# Shaping a minibinder for a replication initiator protein

A leucine flanked by two glycines sits in a loop of the target, a bacterial Replication initiator A N-terminal domain-containing protein. Arginines line the helices and strand nearby.

Target sequence: MKTFCKLTAQSPAASYVPLPRFLLQDEALRDISNDAKVLYALLLDRASISRQNGYVEPDGTIRLYFTLEQAQTKLHRSRQSATRIFRELEYSGLIIRRKQGLGKPALITLNYPADAKLIAKEGEDAQA

Starting minibinder, 80 residues: DDEDSYTFENYDDFEMDLSMAVYDTREAFKAGELSIEQALDKLMYDFLELFKGVKDPKLAIEARNLFMYAYSELAKELSQ

Backbone model:
């Protein structure tokens, strides 16, 4: 049986996977599934690790690999669902996948909305 | 979970996902997780799942041909 504890001010913080607010707030992204939003967050988390491990191109582009099996496992979804979820991200413009040939993983590039409110140095969007 | 949630529109879309399945299978073999027979069975299973999304008869012929090629090439590779 699963047991739970009350969350209090003294409770230690849990680890987390960052979910950018634009995934929840951008009207253009309203129709992508919650699974797709979670997958994007997982990709973003993996991209941070790749940067630390030297998977960054000289121009700053992050090279990212994330397989259908990894998506199935992390999202608890079938292969068909994982295929659809990757396609949702692709069609929305949040990722680009490029083939590398038969039997090689696709290279994934992460995008973000050009009008997204980013970290404070971008002024937290004074245009609001 | 909807097993029929995605339909492949063209060969390139199918090839991309089959290539990922080949890659996943090869990595599992290299990690010692699968025997060669288990790896080939896994690729067969993964193909059949992807094939559920193939509705166009012309694409179905192409998908089967690509699978047979990928299966043969992987079998050769893993037997070395």
């Amino acid at each position: 049986m699963k047991t739970f504890c009350k969350l209090t001010a003294q409770s230690p913080a849990a680890s987390y996977v960052p979910l950018p607010r634009f995934l929840l707030q951008d009207e253009a992204l309203r129709d992508i599934s919650n699974d797709a939003k979670v997958l994007y967050a997982l990709l973003l988390d993996r991209a941070s690790i790749s940067r630390q491990n030297g998977y960054v191109e000289p121009d700053g582009t992050i090279r990212l690999y994330f397989t259908l099996e990894q998506a199935q496992t992390k999202l608890h979804r079938s292969r068909q669902s994982a295929t659809r979820i990757f396609r949702e991200l692709e069609y929305s413009g949040l990722i680009i996948r490029r083939k590398q040939g038969l039997g090689k993983p696709a290279l994934i590039t992460l995008n973000y909305p050009a009008d997204a409110k980013l970290i404070a140095k971008e002024g937290e969007d004074a245009q609001a | 979970d909807d097993e029929d949630s995605y339909t492949f529109e063209n060969y390139d879309d199918f090839e991309m996902d089959l290539s990922m399945a080949v890659y996943d299978t090869r990595e599992a073999f290299k990690a010692g997780e699968l025997s060669i027979e288990q790896a080939l069975d896994k690729l067969m299973y993964d193909f059949l799942e992807l094939f559920k999304g193939v509705k166009d008869p012309k694409l179905a012929i192409e998908a089967r041909n690509l699978f047979m090629y990928a299966y043969s090439e992987l079998a050769k590779e893993l037997s070395q």

All structures and effects on binding are computed, not measured. Each step tests substitutions on the working design, the best so far. The starting binder has no reliably modelled position on the target.

## Step 1: V22I

What does an extra carbon on this first-helix valine do?

Prediction: Modelled affinity increases. The binder now settles into a defined position, with I22 against the target's loop residues L102 and G103. The longer side chain probably reaches this loop better. V22I is carried forward.

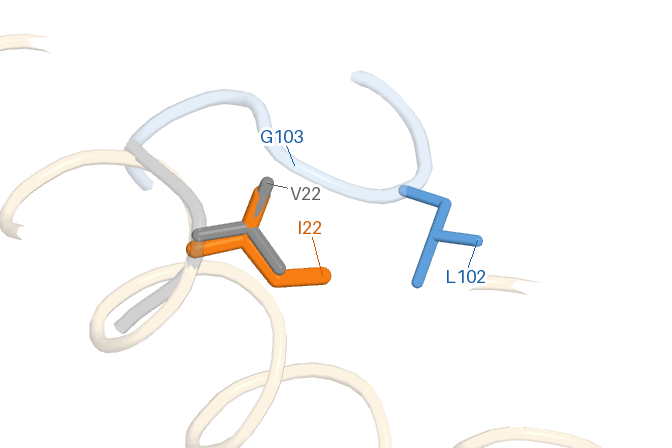
V22I beside target L102 and G103, with the old side chain gray, the new one orange and target residues blue. The close-ups each come from a single predicted structure, whose polar contacts are dashed; some don't hold up in repeat predictions, and the text doesn't count them.

## Step 2: S19M/I22L/Y23M

How do these three first-helix substitutions fare together?

Prediction: Computed affinity falls sharply. Previously, S19 and I22 lay against target L102 and G103, S19 hydrogen-bonded to the G103 backbone, and Y23 rested on target T67 and P105. The variant cannot be placed reliably, and the substitutions' effects cannot be separated here.

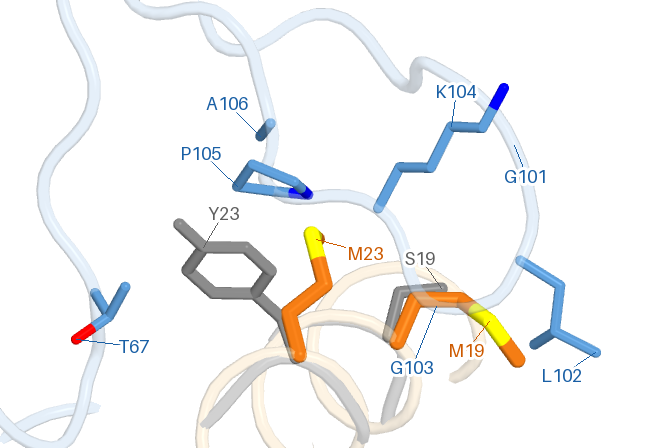
Y23M and S19M, overlaid on the earlier pose, near target T67, L102, G103 and P105.

## Step 3: E3D

Does shortening an acid in the binder's opening loop matter?

Prediction: Expected affinity is essentially unchanged. E3 only grazes target R84, while D3 hydrogen-bonds to target S81 without evident benefit. The working design keeps E3.

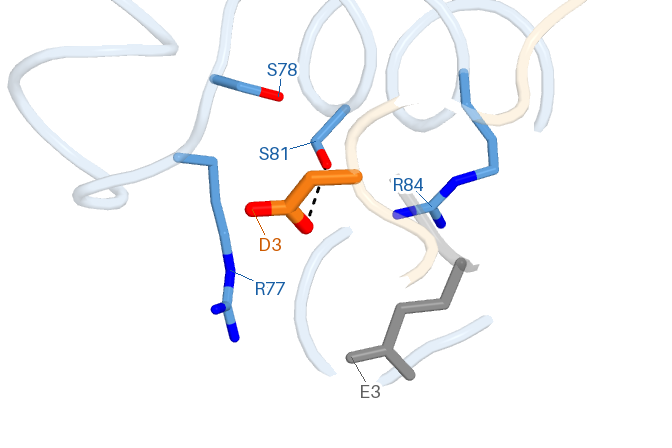
E3D near target S81 and R84, with the old binder overlaid on the new pose.

## Step 4: L66D

What if a third-helix leucine becomes aspartate?

Prediction: This is modelled as severely damaging. Binder L66 touches target L102, and with D66 the binder's placement becomes uncertain. A short, charged group is probably a poor partner for that hydrophobic side chain.

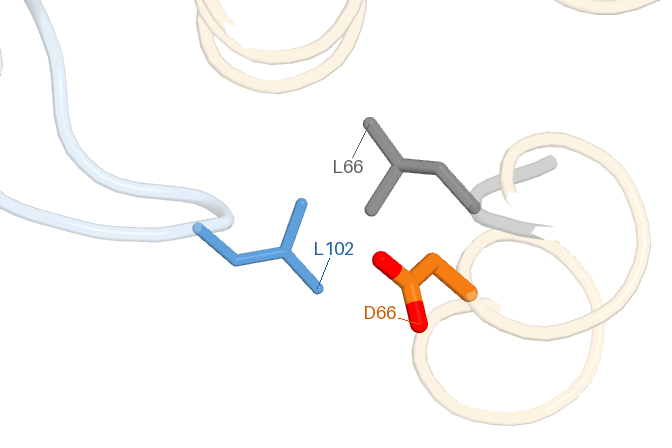
L66D beside target L102.

## Step 5: I22L

Can leucine stand in for isoleucine?

Prediction: Computed affinity decreases. I22 fits against target L102 and G103, whereas leucine, like the original valine, leaves no dependable arrangement. The position may need both isoleucine's length and its branching near the backbone.

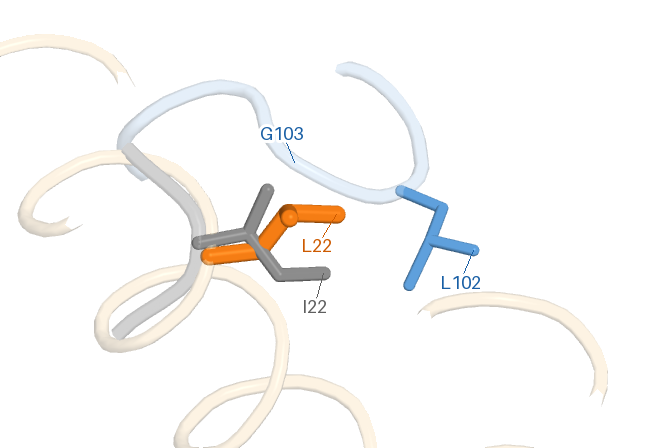
I22L beside target L102 and G103.

## Step 6: S5E

What does another acid in the opening loop do?

Prediction: It is expected to be tolerated, without gain. S5 brushes target R84, and E5 finds no lasting partner. Binder D12 gains contact with target K99, but the working design stays as it is.

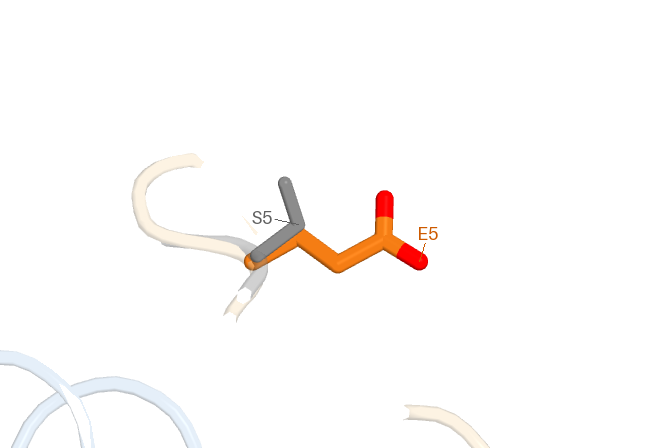
S5E, with no target residue close enough to draw.

## Step 7: E49F

How does an aromatic ring fare in the second helix?

Prediction: Modelled affinity drops. The backbone of E49 hydrogen-bonds to target Q80, which F49 only skims. Elsewhere, binder M20 meets target T67, and binder D46 no longer sits near the like-charged target E69. These apparent benefits seem not to compensate.

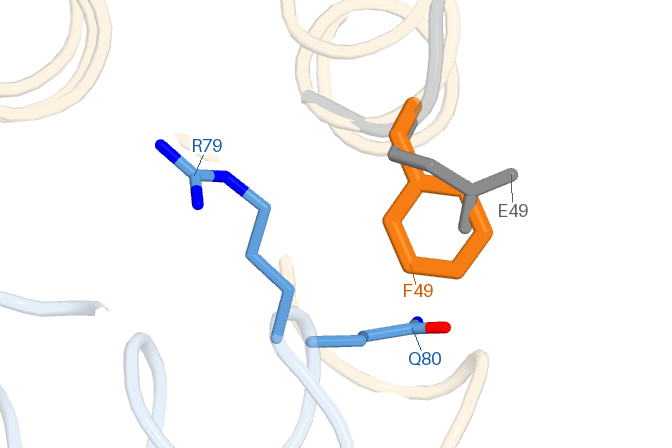
E49F near target R79 and Q80.

## Step 8: I22V/Y23F/D24P

What follows from changing three consecutive first-helix residues?

Prediction: Expected affinity decreases greatly. The binder loses its defined placement, in which I22 met target L102 and G103, Y23 met target T67 and P105, and D24 paired with target R79. Valine reverses step 1 and proline may distort the helix, while the effect of removing tyrosine's hydroxyl is unknown.

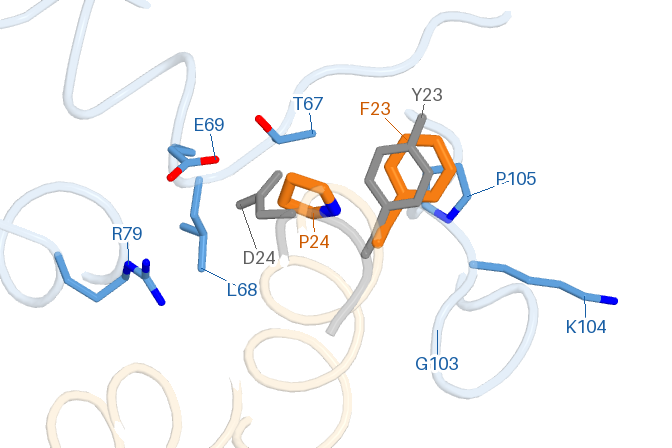
Y23F and D24P near target T67, E69, R79 and P105.

## Step 9: D24A

What happens when this aspartate is trimmed to alanine?

Prediction: The substitution is computed to be damaging. D24 hydrogen-bonds to target T67 and the backbone of target E69, and forms a salt bridge with target R79. Alanine scarcely reaches E69. Those polar contacts apparently outweigh any repulsion between the acids.

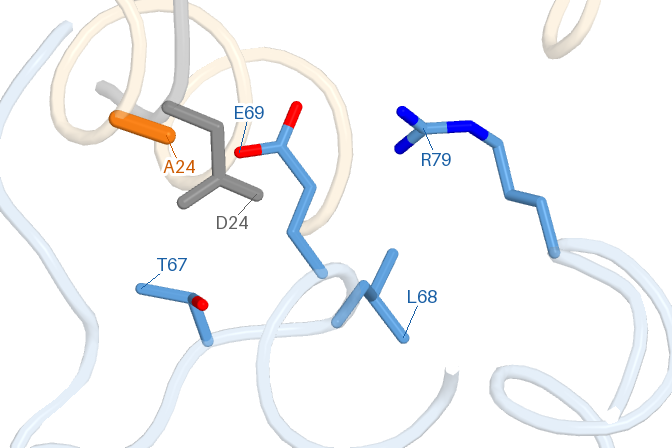
D24A near target T67, L68, E69 and R79.

## Step 10: Y6D/D17A/S19Y

How does this combination across the opening loop and first helix fare?

Prediction: A large loss of affinity is expected. Before, Y6 lay against target T83 and R87, D17 formed salt bridges with target R87 and R97, and S19 bonded to the target's G103 backbone. Afterwards, no reliable complex emerges. Any of the three could be responsible.

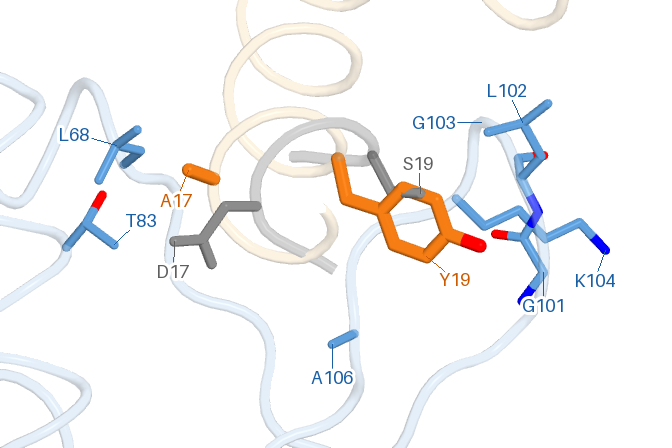
S19Y and D17A near target L68, T83, L102 and G103.

## Step 11: E3P/D4N/Y71R

What about two opening-loop substitutions plus a third-helix arginine?

Prediction: Modelled affinity falls steeply. E3 grazed target R84, D4 formed a salt bridge with it, and Y71 had no persistent target partner. The variant has no settled placement. These sparse contacts hardly explain so large a loss, so the binder's own fold may be affected.

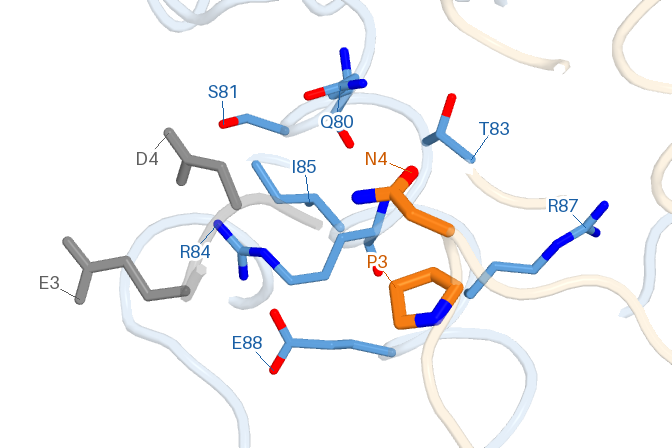
D4N and E3P, overlaid on the earlier pose, near target S81, R84 and R87.

## Step 12: D24E

Does lengthening the acid at position 24 matter?

Prediction: Computed affinity increases greatly. E24 keeps the salt bridge to target R79 and the bond to the target's E69 backbone, and trades a hydrogen bond with target T67 for one with the backbone of target L68. The extra reach probably seats the carboxylate better. Binder M20 also gains contact with target T67 and P105, and binder D12 with target K99. D24E joins the working design.

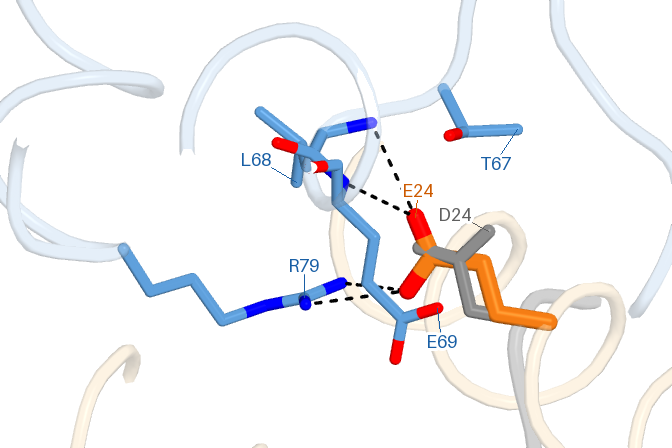
D24E near target T67, L68, E69 and R79.

## Step 13: D4N/M20D/A63V

What do these opening-loop, first-helix and third-helix substitutions do together?

Prediction: The combination is modelled as advantageous. M20 lay against target T67, L68 and P105. D20 gives up P105 but hydrogen-bonds to the target backbone at L68 and A106 and forms a salt bridge with target R97. N4 loses D4's hydrogen bond to target S81, and position 63 still has no lasting target contact.

Elsewhere, binder M16, S19 and E24 add contacts with target R98, G101 and T67 respectively, while binder D13 stops packing against target R87. D20 is a plausible source of the gain, but M20D is not tested alone. All three are carried forward.

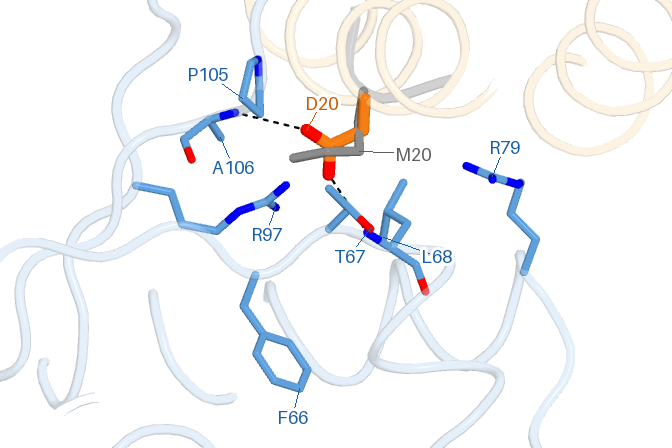
M20D near target T67, L68, R97, P105 and A106.

## Step 14: Y23Q

Can glutamine replace this first-helix tyrosine?

Prediction: Expected affinity drops sharply. Y23 spans target T67 and P105, but Q23 reaches only P105. Despite some new contacts elsewhere, binder D13 and D20 lose their salt bridges to target R87 and R97. The broad ring may steady the whole helix on the target.

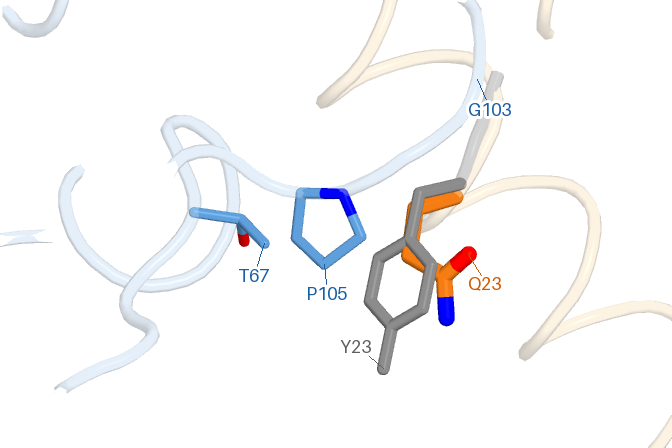
Y23Q near target T67, G103 and P105.

## Step 15: D20L

What if position 20 becomes hydrophobic again?

Prediction: This is computed to be highly damaging. Leucine touches target L68 and P105 but cannot reproduce aspartate's bonds to the target backbone or its salt bridge with target R97. Binder D12, D13 and M16 also lose contacts. This supports a polar role for position 20.

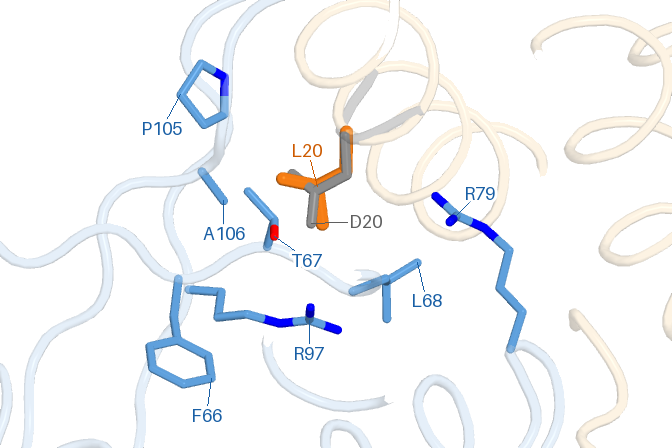
D20L near target L68, R97, P105 and A106.

## Step 16: E24R

What does reversing the charge at position 24 do?

Prediction: Modelled affinity decreases greatly. R24 gains a salt bridge with target E69 but loses the one with target R79, along with hydrogen bonds to target T67, L68 and E69. Binder D20 also loses its pairing with target R97. Backbone NH groups and R79 probably favor an acid here, despite the nearby E69.

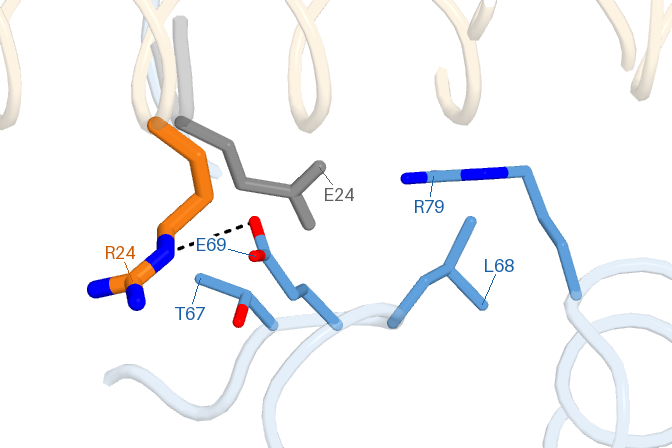
E24R near target T67, L68, E69 and R79.

## The resulting design

The best design overall is D4N/M20D/V22I/D24E/A63V, with predicted affinity far above the start and a confidently modelled interface.

Final sequence: DDENSYTFENYDDFEMDLSDAIYETREAFKAGELSIEQALDKLMYDFLELFKGVKDPKLAIEVRNLFMYAYSELAKELSQ

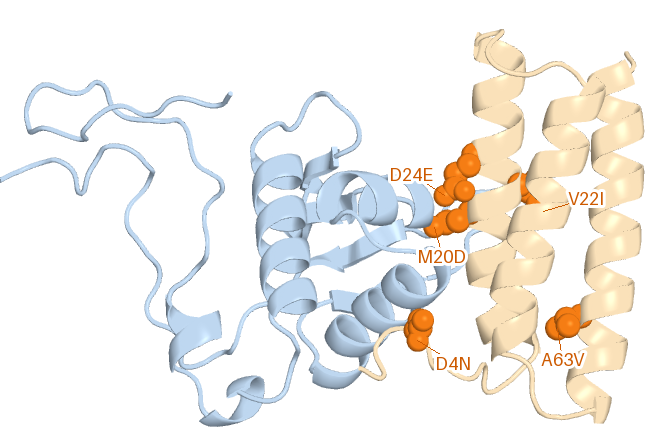
The final complex, with the target pale blue, the binder pale orange and side chains that differ from the start as orange spheres.

## What this target wants

The predictions favor a first helix that combines acids with closely fitted nonpolar surfaces. Aspartate at binder position 20 and glutamate at 24 each join backbone hydrogen bonds to a salt bridge, with target R97 and R79 respectively. Isoleucine at 22 and leucine at 66 suit the target's L102 loop, while tyrosine at 23 covers target T67 and P105.

Binder Y6, D17 and S19 also make contacts worth preserving, although they change only in combination with other substitutions. The single substitutions at positions 3 and 5 make little predicted difference.

The predictions disfavor valine or leucine at 22, leucine at 20, glutamine at 23, alanine or arginine at 24, phenylalanine at 49 and aspartate at 66. They also favor getting the reach right: at both 22 and 24, one added carbon raises computed affinity without changing the side chain's chemical character.